# Nanobody swaps against a myxobacterial acyl-CoA-binding protein

A helical glutamate on the acyl-CoA-binding protein of Myxococcales bacterium meets three very different side chains of the starting nanobody: a valine, an arginine and an aspartate. Around it lies a site made of helices and short loops. Every structure and outcome here is a model's prediction, and no binding was measured.

The target, which may be one domain of the protein: MSREEFDQARSRLDASKRSVDVTTQLELYGLYKQATEGDVQGSRPGALNIKARAKWDAWATRKGMSASEAQQAYVDLANQILEG

The starting nanobody, 126 residues long: QVQLVESGGGLVQAGDSLRLSCAASGRTSSRAYRGWFRQALGKEREFVAVINWNGNRTYYTDSVKGRFTISRDNAKNTVYLQMNSLKPEDTAVYYCARVLFVPLAGGRYDVRPRYWGQGTQVTVSS

Backbone model:
Amino acid sequence: MSREEFDQARSRLDASKRSVDVTTQLELYGLYKQATEGDVQGSRPGALNIKARAKWDAWATRKGMSASEAQQAYVDLANQILEG
Amino acid sequence: QVQLVESGGGLVQAGDSLRLSCAASGRTSSRAYRGWFRQALGKEREFVAVINWNGNRTYYTDSVKGRFTISRDNAKNTVYLQMNSLKPEDTAVYYCARVLFVPLAGGRYDVRPRYWGQGTQVTVSS
């Protein structure tokens, strides 16, 4: 798994018009953040910030994955979405 | 638009083996993860096994590790579950599924079914 594959997967998903449910969108987001920025940072947003809290939680769930592991998982999930 | 059909279920004795098959037809995918789930009477449907698109990665629930083997034949669009050393606790309706596979931290993962077959009954008597 290479950085080129990761960048291509992101571009393919961005260009795609496939309908992707909210849970899967959050998983893609969390994997992307883990891959590019490492472990989750800051405090969990307050309960009234529903979208921000969900995004923070999705990133937090991937805490401890290496950049390489997160890149591989991102590419694999992207391929499942785009090919499925 | 995808159809999944399980076969190979039946009544067997504890210690026996069975091989389940799941044929896919309709709109198929070369990158699909395929899995097996099971549902015992009065219980929630539970994950059993999953295999990635080319068969080089497999994952199992702990209670079946070493006894069950998932495999696939992509030329036939068919996934198999070889079940050895069957126990009465394995009695369930077995469902194949097309799934999303999502790795999590610490070697954990999530398997989210998208399409289901109709199921095949496996009954293991003591």

Numbering runs sequentially along each chain and follows no antibody scheme. The glutamate is target E27, approached by the binder's CDR3, which also reaches target A73, L77 and Q80. CDR1 lies along the target's last helix, from D76 to E83. Each variant is built on the running best and compared with it.

## A105S

A105S, in CDR3, leaves predicted binding about the same. The alanine only grazes target T61, R62, K63 and M65, whereas serine hydrogen-bonds to the backbone of T61 and K63 and packs against R62. Meanwhile binder R98 loses contact with target G84. The new bonds may only repay the cost of taking a hydroxyl out of water. The starting design remains the running best.

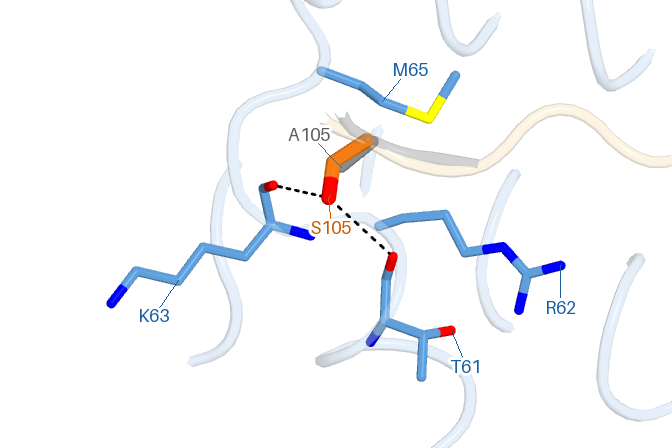
A105S beside target T61, R62, K63 and M65, with the old side chain gray, the new one orange and the target's residues blue. Dashes in these pictures mark polar contacts in a single prediction; the discussion ignores those that don't recur across predictions.

## S29R

S29R, in CDR1, is predicted to improve binding. Serine's hydrogen bond to the backbone of target E83 gives way to arginine packing against both E83 and G84. Binder A32 also reaches G84, while binder S30 loses its hydrogen bond to E83. A long, positive side chain plausibly suits this acidic end of the chain, although no salt bridge appears. The swap enters the running best.

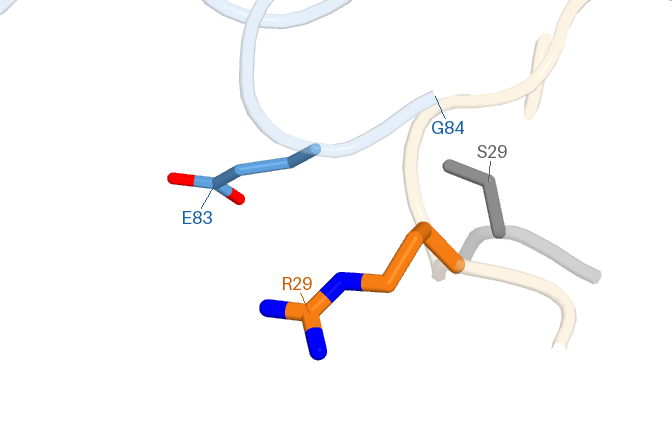
S29R with target E83 and G84.

## R112K

With R112K in CDR3, the model finds the nanobody about as likely to bind. Arginine forms salt bridges with target D21 and E27, hydrogen-bonds to T24 and rests against T23. Lysine keeps only the E27 bridge and the T23 contact, and binder L100 now touches T24. Arginine's fuller network therefore seems dispensable, but the running best keeps it.

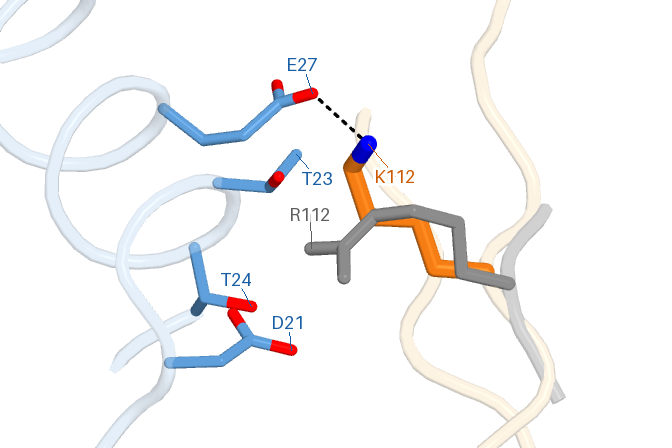
R112K among target D21, T23, T24 and E27.

## V102I

V102I brings no clear predicted change. This CDR3 valine sits against target E27 and L77, and isoleucine, one carbon larger, retains only E27. Binder R112 also loses its bridge to target D21. The extra carbon finds nothing new to cover, and valine stays.

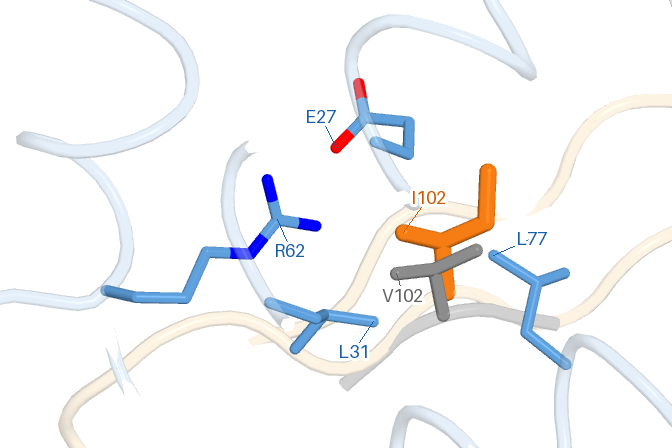
V102I near target E27, L31, R62 and L77.

## S30G

S30G, in CDR1, is predicted to be neutral. Serine and glycine both merely brush target E83, suggesting that the hydroxyl adds little. Binder R29 loses its packing on target E83 and G84, and binder A32 its contact with G84, without evident cost. Those contacts may therefore not be the whole reason for the arginine's benefit. The swap is not kept.

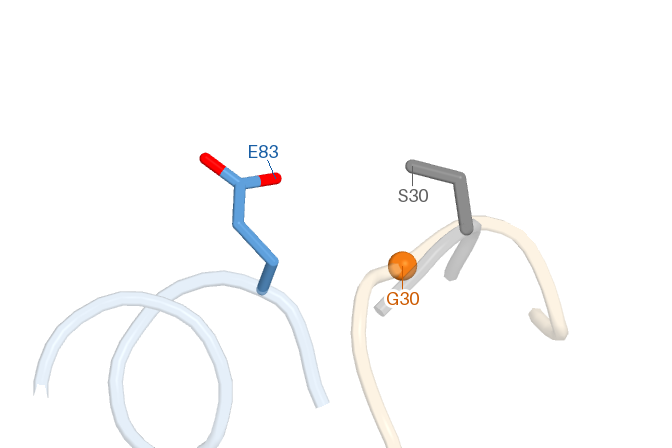
S30G next to target E83.

## R29L

R29L is a predicted loss. Where arginine lies against target E83 and G84, leucine hardly reaches E83. Binder R31 comes off target N79, and binder A32 and R98 come off G84, though binder R27 gains a hydrogen bond to the E83 backbone. Leucine is shorter and uncharged, and either difference could matter beside an acidic residue. Arginine stays.

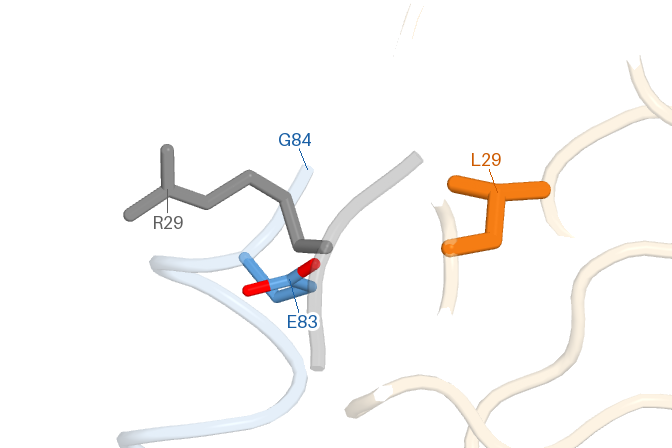
R29L with target E83 and G84.

## V102L and R112Q

Together, V102L and R112Q make the nanobody less likely to bind, by the model. Leucine preserves valine's contacts with target E27 and L77. Glutamine gives up both salt bridges and the hydrogen bond to target T24, leaving a faint touch on T23. Since lysine is tolerated at 112, the missing charge is a reasonable suspect, but neither swap is tested alone. Both are dropped.

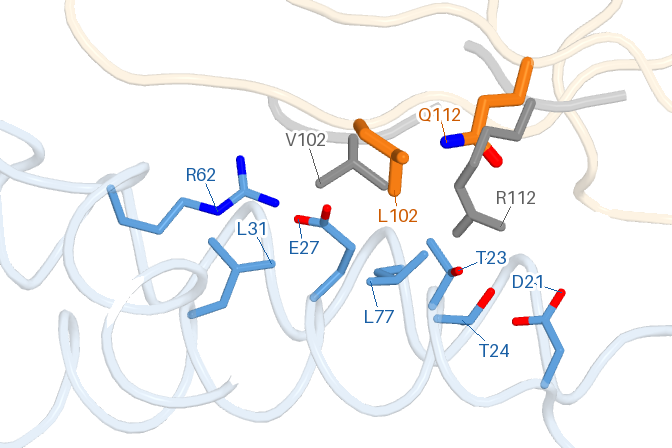
V102L and R112Q among target D21, T23, T24, E27, L31, R62 and L77.

## R29Y and F101S

The pair R29Y and F101S is predicted to impair binding. Tyrosine packs on target E83 and G84 as arginine does, and serine keeps the backbone hydrogen bond from CDR3 position 101 to target Q80. Binder S30 regains its bond to E83, while binder A105 loses a contact with target R62. The variant removes both a charge and an aromatic ring from their places, and the contacts cannot apportion the loss. Neither swap is kept.

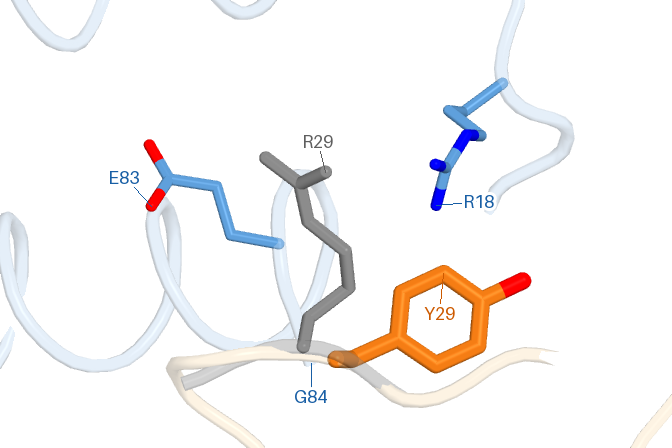
R29Y near target R18, E83 and G84.

## Y33S

Y33S, in CDR1, brings a large predicted loss. Tyrosine hydrogen-bonds to target D76 and lays its ring against D76 and Q80. With serine, the model can no longer place the nanobody reliably. Serine has a hydroxyl too, but lacks the ring that covers the helix and carries the hydroxyl out to the aspartate, so reach and packing probably both count. Tyrosine stays.

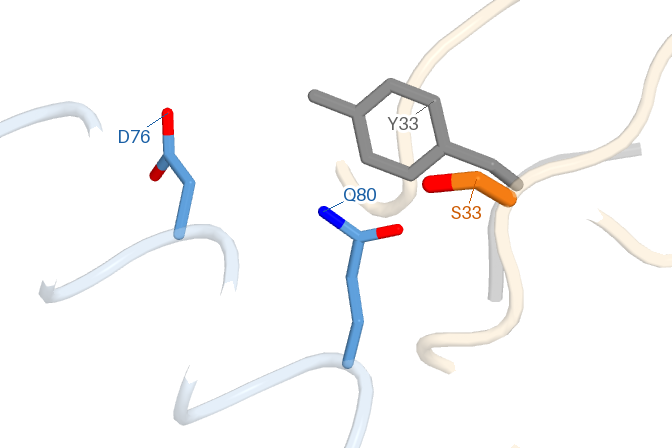
Y33S facing target D76 and Q80.

## A105L

By the model, A105L makes binding much less likely. Alanine rests on target R62 in the running best, while leucine lies against K63 and G64 instead. Given that serine is tolerated, the likely trouble is bulk: a branched side chain may not fit beside this target loop without displacing CDR3. The swap is discarded.

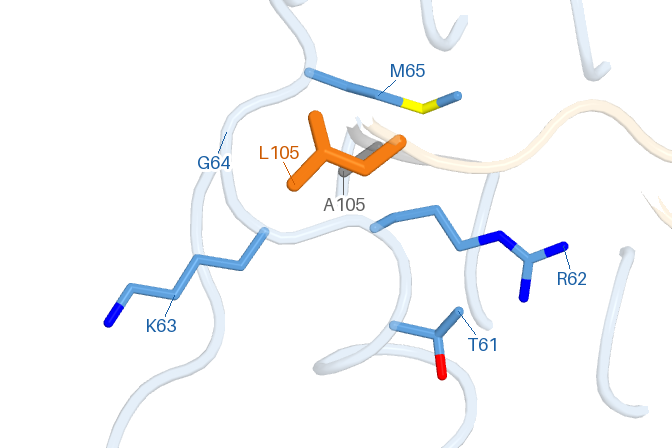
A105L along target T61, R62, K63, G64 and M65.

## L104Y

Predicted binding holds steady with L104Y. The CDR3 leucine touches target T61, and tyrosine extends this to R62, but neighbouring binder A105 loses its own R62 contact. The position seems to have room for a ring, with one contact simply traded for another. The running best is unchanged.

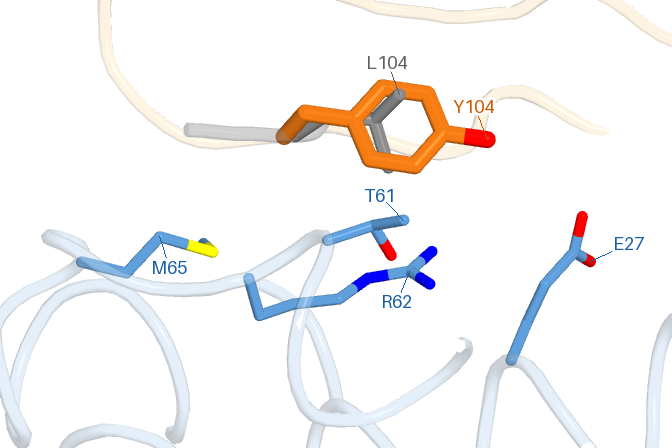
L104Y near target E27, T61, R62 and M65.

## F101Q

F101Q is predicted to impair binding. The backbone hydrogen bond to target Q80 survives, but binder Y33 loses both its bond and its packing with target D76, and binder A105 leaves target R62. The phenylalanine ring may work indirectly, bracing CDR3 and CDR1 in a way that a flexible, polar side chain cannot. Phenylalanine stays.

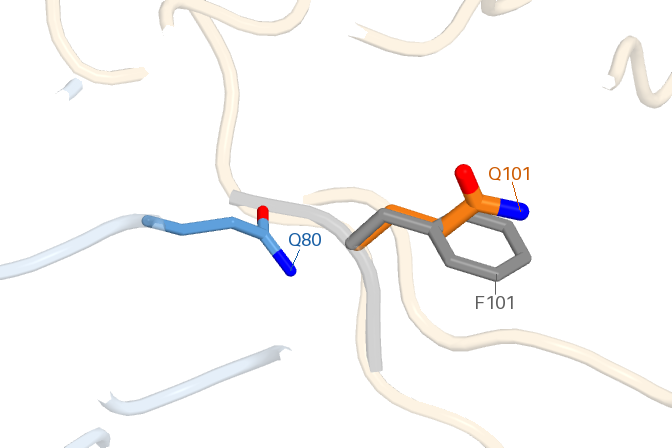
F101Q beside target Q80.

## R31N

A large predicted loss follows R31N in CDR1. Asparagine touches target N79 and E83 just as arginine does, and the only contact lost is between binder A32 and target G84. The contacts do not explain a drop this large. Losing a positive charge near E83 is one possible cause, and arginine is retained.

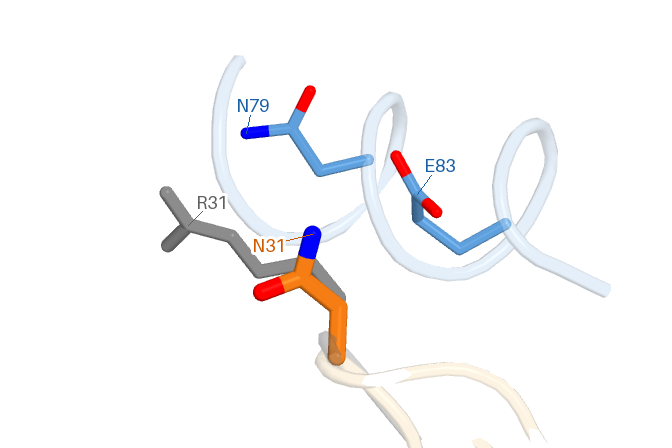
R31N against target N79 and E83.

## D110H

D110H, in CDR3, makes the nanobody more likely to bind, by the model. Aspartate holds a negative charge close to target E27, whereas the mostly neutral histidine only just touches it. Binder R29 loses its contact with target E83, and binder A105 its contact with R62. With no firm new interaction, relief of charge repulsion is the simplest explanation. H110 joins R29 in the running best.

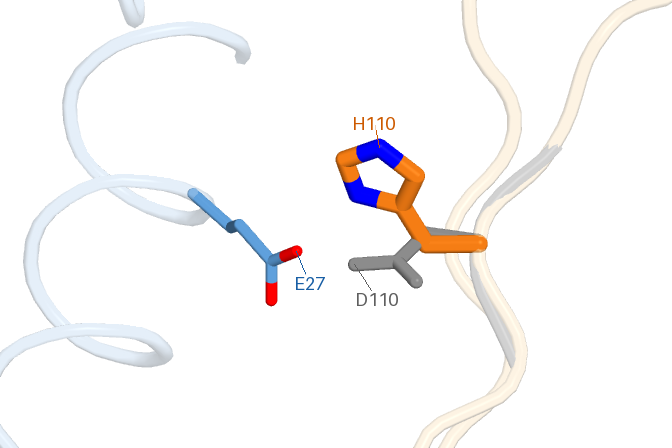
D110H next to target E27.

## F101N

F101N is predicted to impair binding severely. Asparagine keeps the backbone hydrogen bond to target Q80, and no other contact changes, so the contacts offer no explanation. All three polar replacements at 101 preserve that bond yet occur in variants with predicted losses, which suggests a structural role for the ring. The swap is rejected.

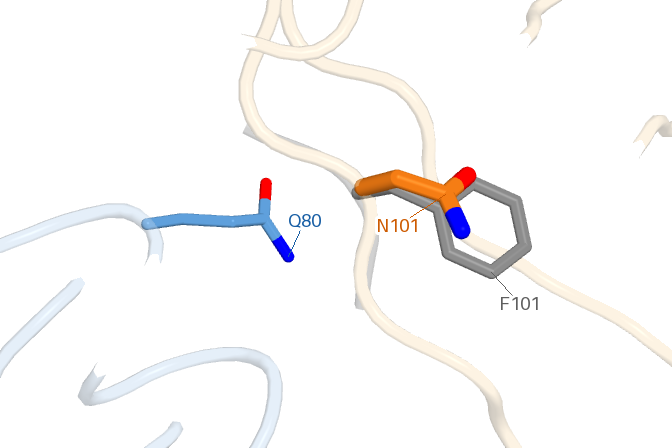
F101N beside target Q80.

## S30G and P103H

Combining S30G with P103H gives a large predicted loss. Beforehand, binder S30 skims target E83 and the CDR3 proline packs on target A73. Afterwards, the model finds no dependable arrangement for the complex. S30G alone is neutral on an earlier running best, which points toward P103H without proving it. Histidine is bulkier and lacks proline's restraint on the backbone. Neither swap is carried forward.

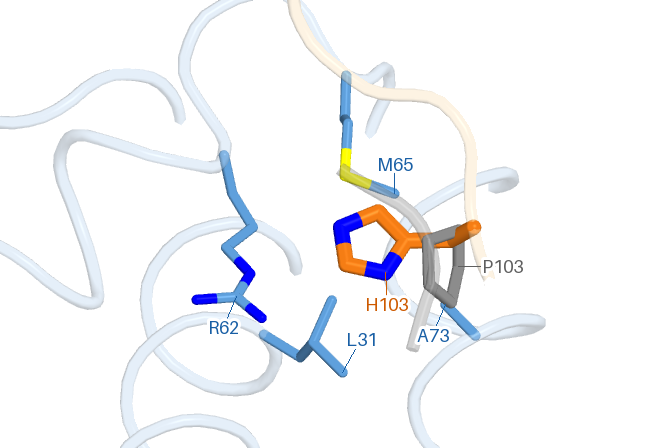
P103H near target L31, R62, M65 and A73.

## W53F

W53F, in CDR2, makes little difference to predicted binding. Tryptophan only grazes target D76, and phenylalanine has no stable contact with the target. Binder R98 gains a hydrogen bond to the backbone of target Q80. Position 53 appears peripheral, and the running best keeps tryptophan.

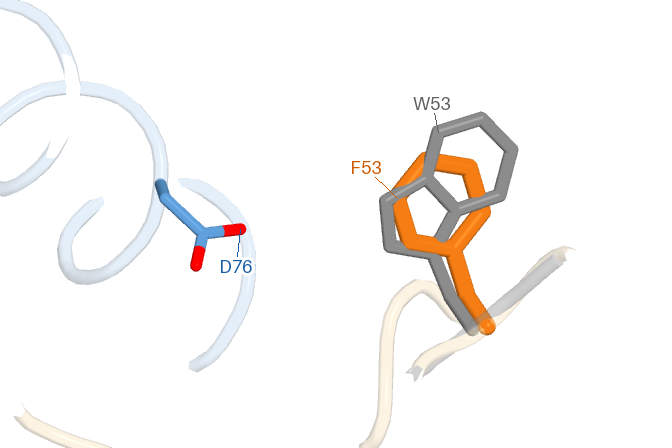
W53F near target D76.

## P103Y and R108K

With P103Y and R108K, both in CDR3, binding is far less likely, by the model. Proline's contact with target A73 and arginine's light touch on target T61 give way to a complex too uncertain to interpret. R108K is conservative, and this is the second steep loss with an aromatic residue at 103, so proline's replacement is the likelier cause, though it is never isolated. Both swaps are dropped.

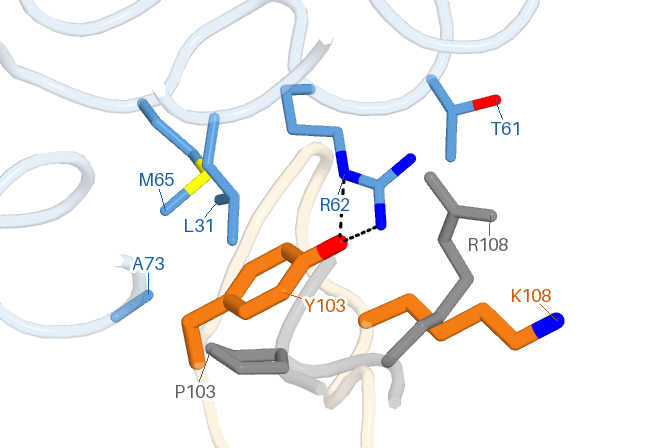
P103Y and R108K near target L31, T61, R62, M65 and A73.

## A105G and R112K

A105G with R112K is a predicted gain. Alanine now packs on target M65, which glycine scarcely touches. Lysine hydrogen-bonds to target T23 and lies against T24, without arginine's bridges to D21 and E27. Binder R108 gains a hydrogen bond to the backbone of target T61, and binder R29 regains target E83 while nearing the like charge of target R18.

Glycine may let CDR3 settle against the target. However, A105G is never tried alone, and the neutral result for R112K comes from a design that still has D110, so the credit belongs to the pair. Both swaps are kept.

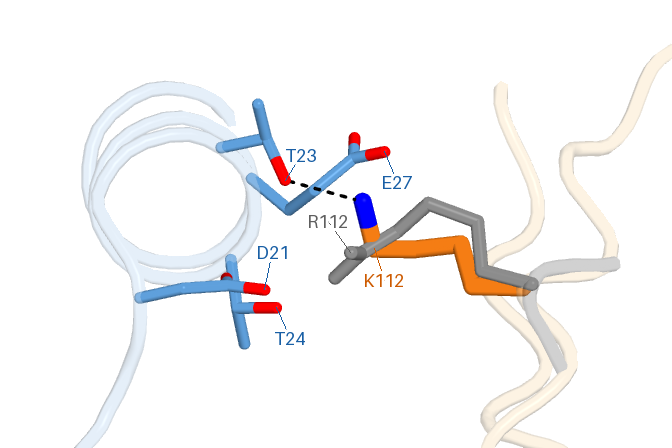
R112K with target D21, T23, T24 and E27.

## The resulting design

The overall best carries S29R, A105G, D110H and R112K. It is far more likely to bind than the start, by the model, and its interface is predicted with confidence. Binder H110 now hydrogen-bonds to target E27, and binder R114 forms a salt bridge with target D21.

Its sequence: QVQLVESGGGLVQAGDSLRLSCAASGRTRSRAYRGWFRQALGKEREFVAVINWNGNRTYYTDSVKGRFTISRDNAKNTVYLQMNSLKPEDTAVYYCARVLFVPLGGGRYHVKPRYWGQGTQVTVSS

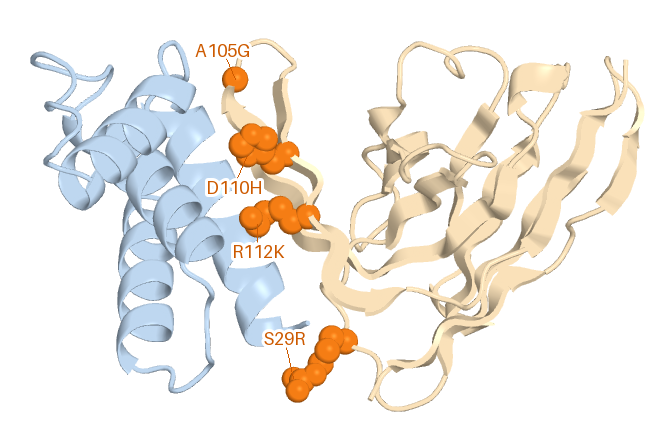
The whole final complex, with the target pale blue, the binder pale orange and the side chains that differ from the start as orange spheres.

## What this target wants from a binder

Along the target's last helix, the predictions favor tyrosine at binder position 33, covering D76 and Q80, and arginines at 29 and 31, near E83. In CDR3 they favor phenylalanine at 101, whose backbone bonds to target Q80, and a compact hydrophobic residue at 102, against target E27 and L77. Proline at 103, on target A73, looks worth keeping, although that evidence comes from paired swaps.

Near target E27, the model prefers histidine to aspartate at binder 110 and accepts lysine or arginine at 112. Beside target T61 to M65, it favors a small residue at 105. Binder positions 30, 53 and 104 tolerate the single swaps tried there.

The predictions argue against negative charge beside target E27, bulk at binder 105, polar replacements at 101, and the shorter, uncharged residues tried at 29, 31 and 33.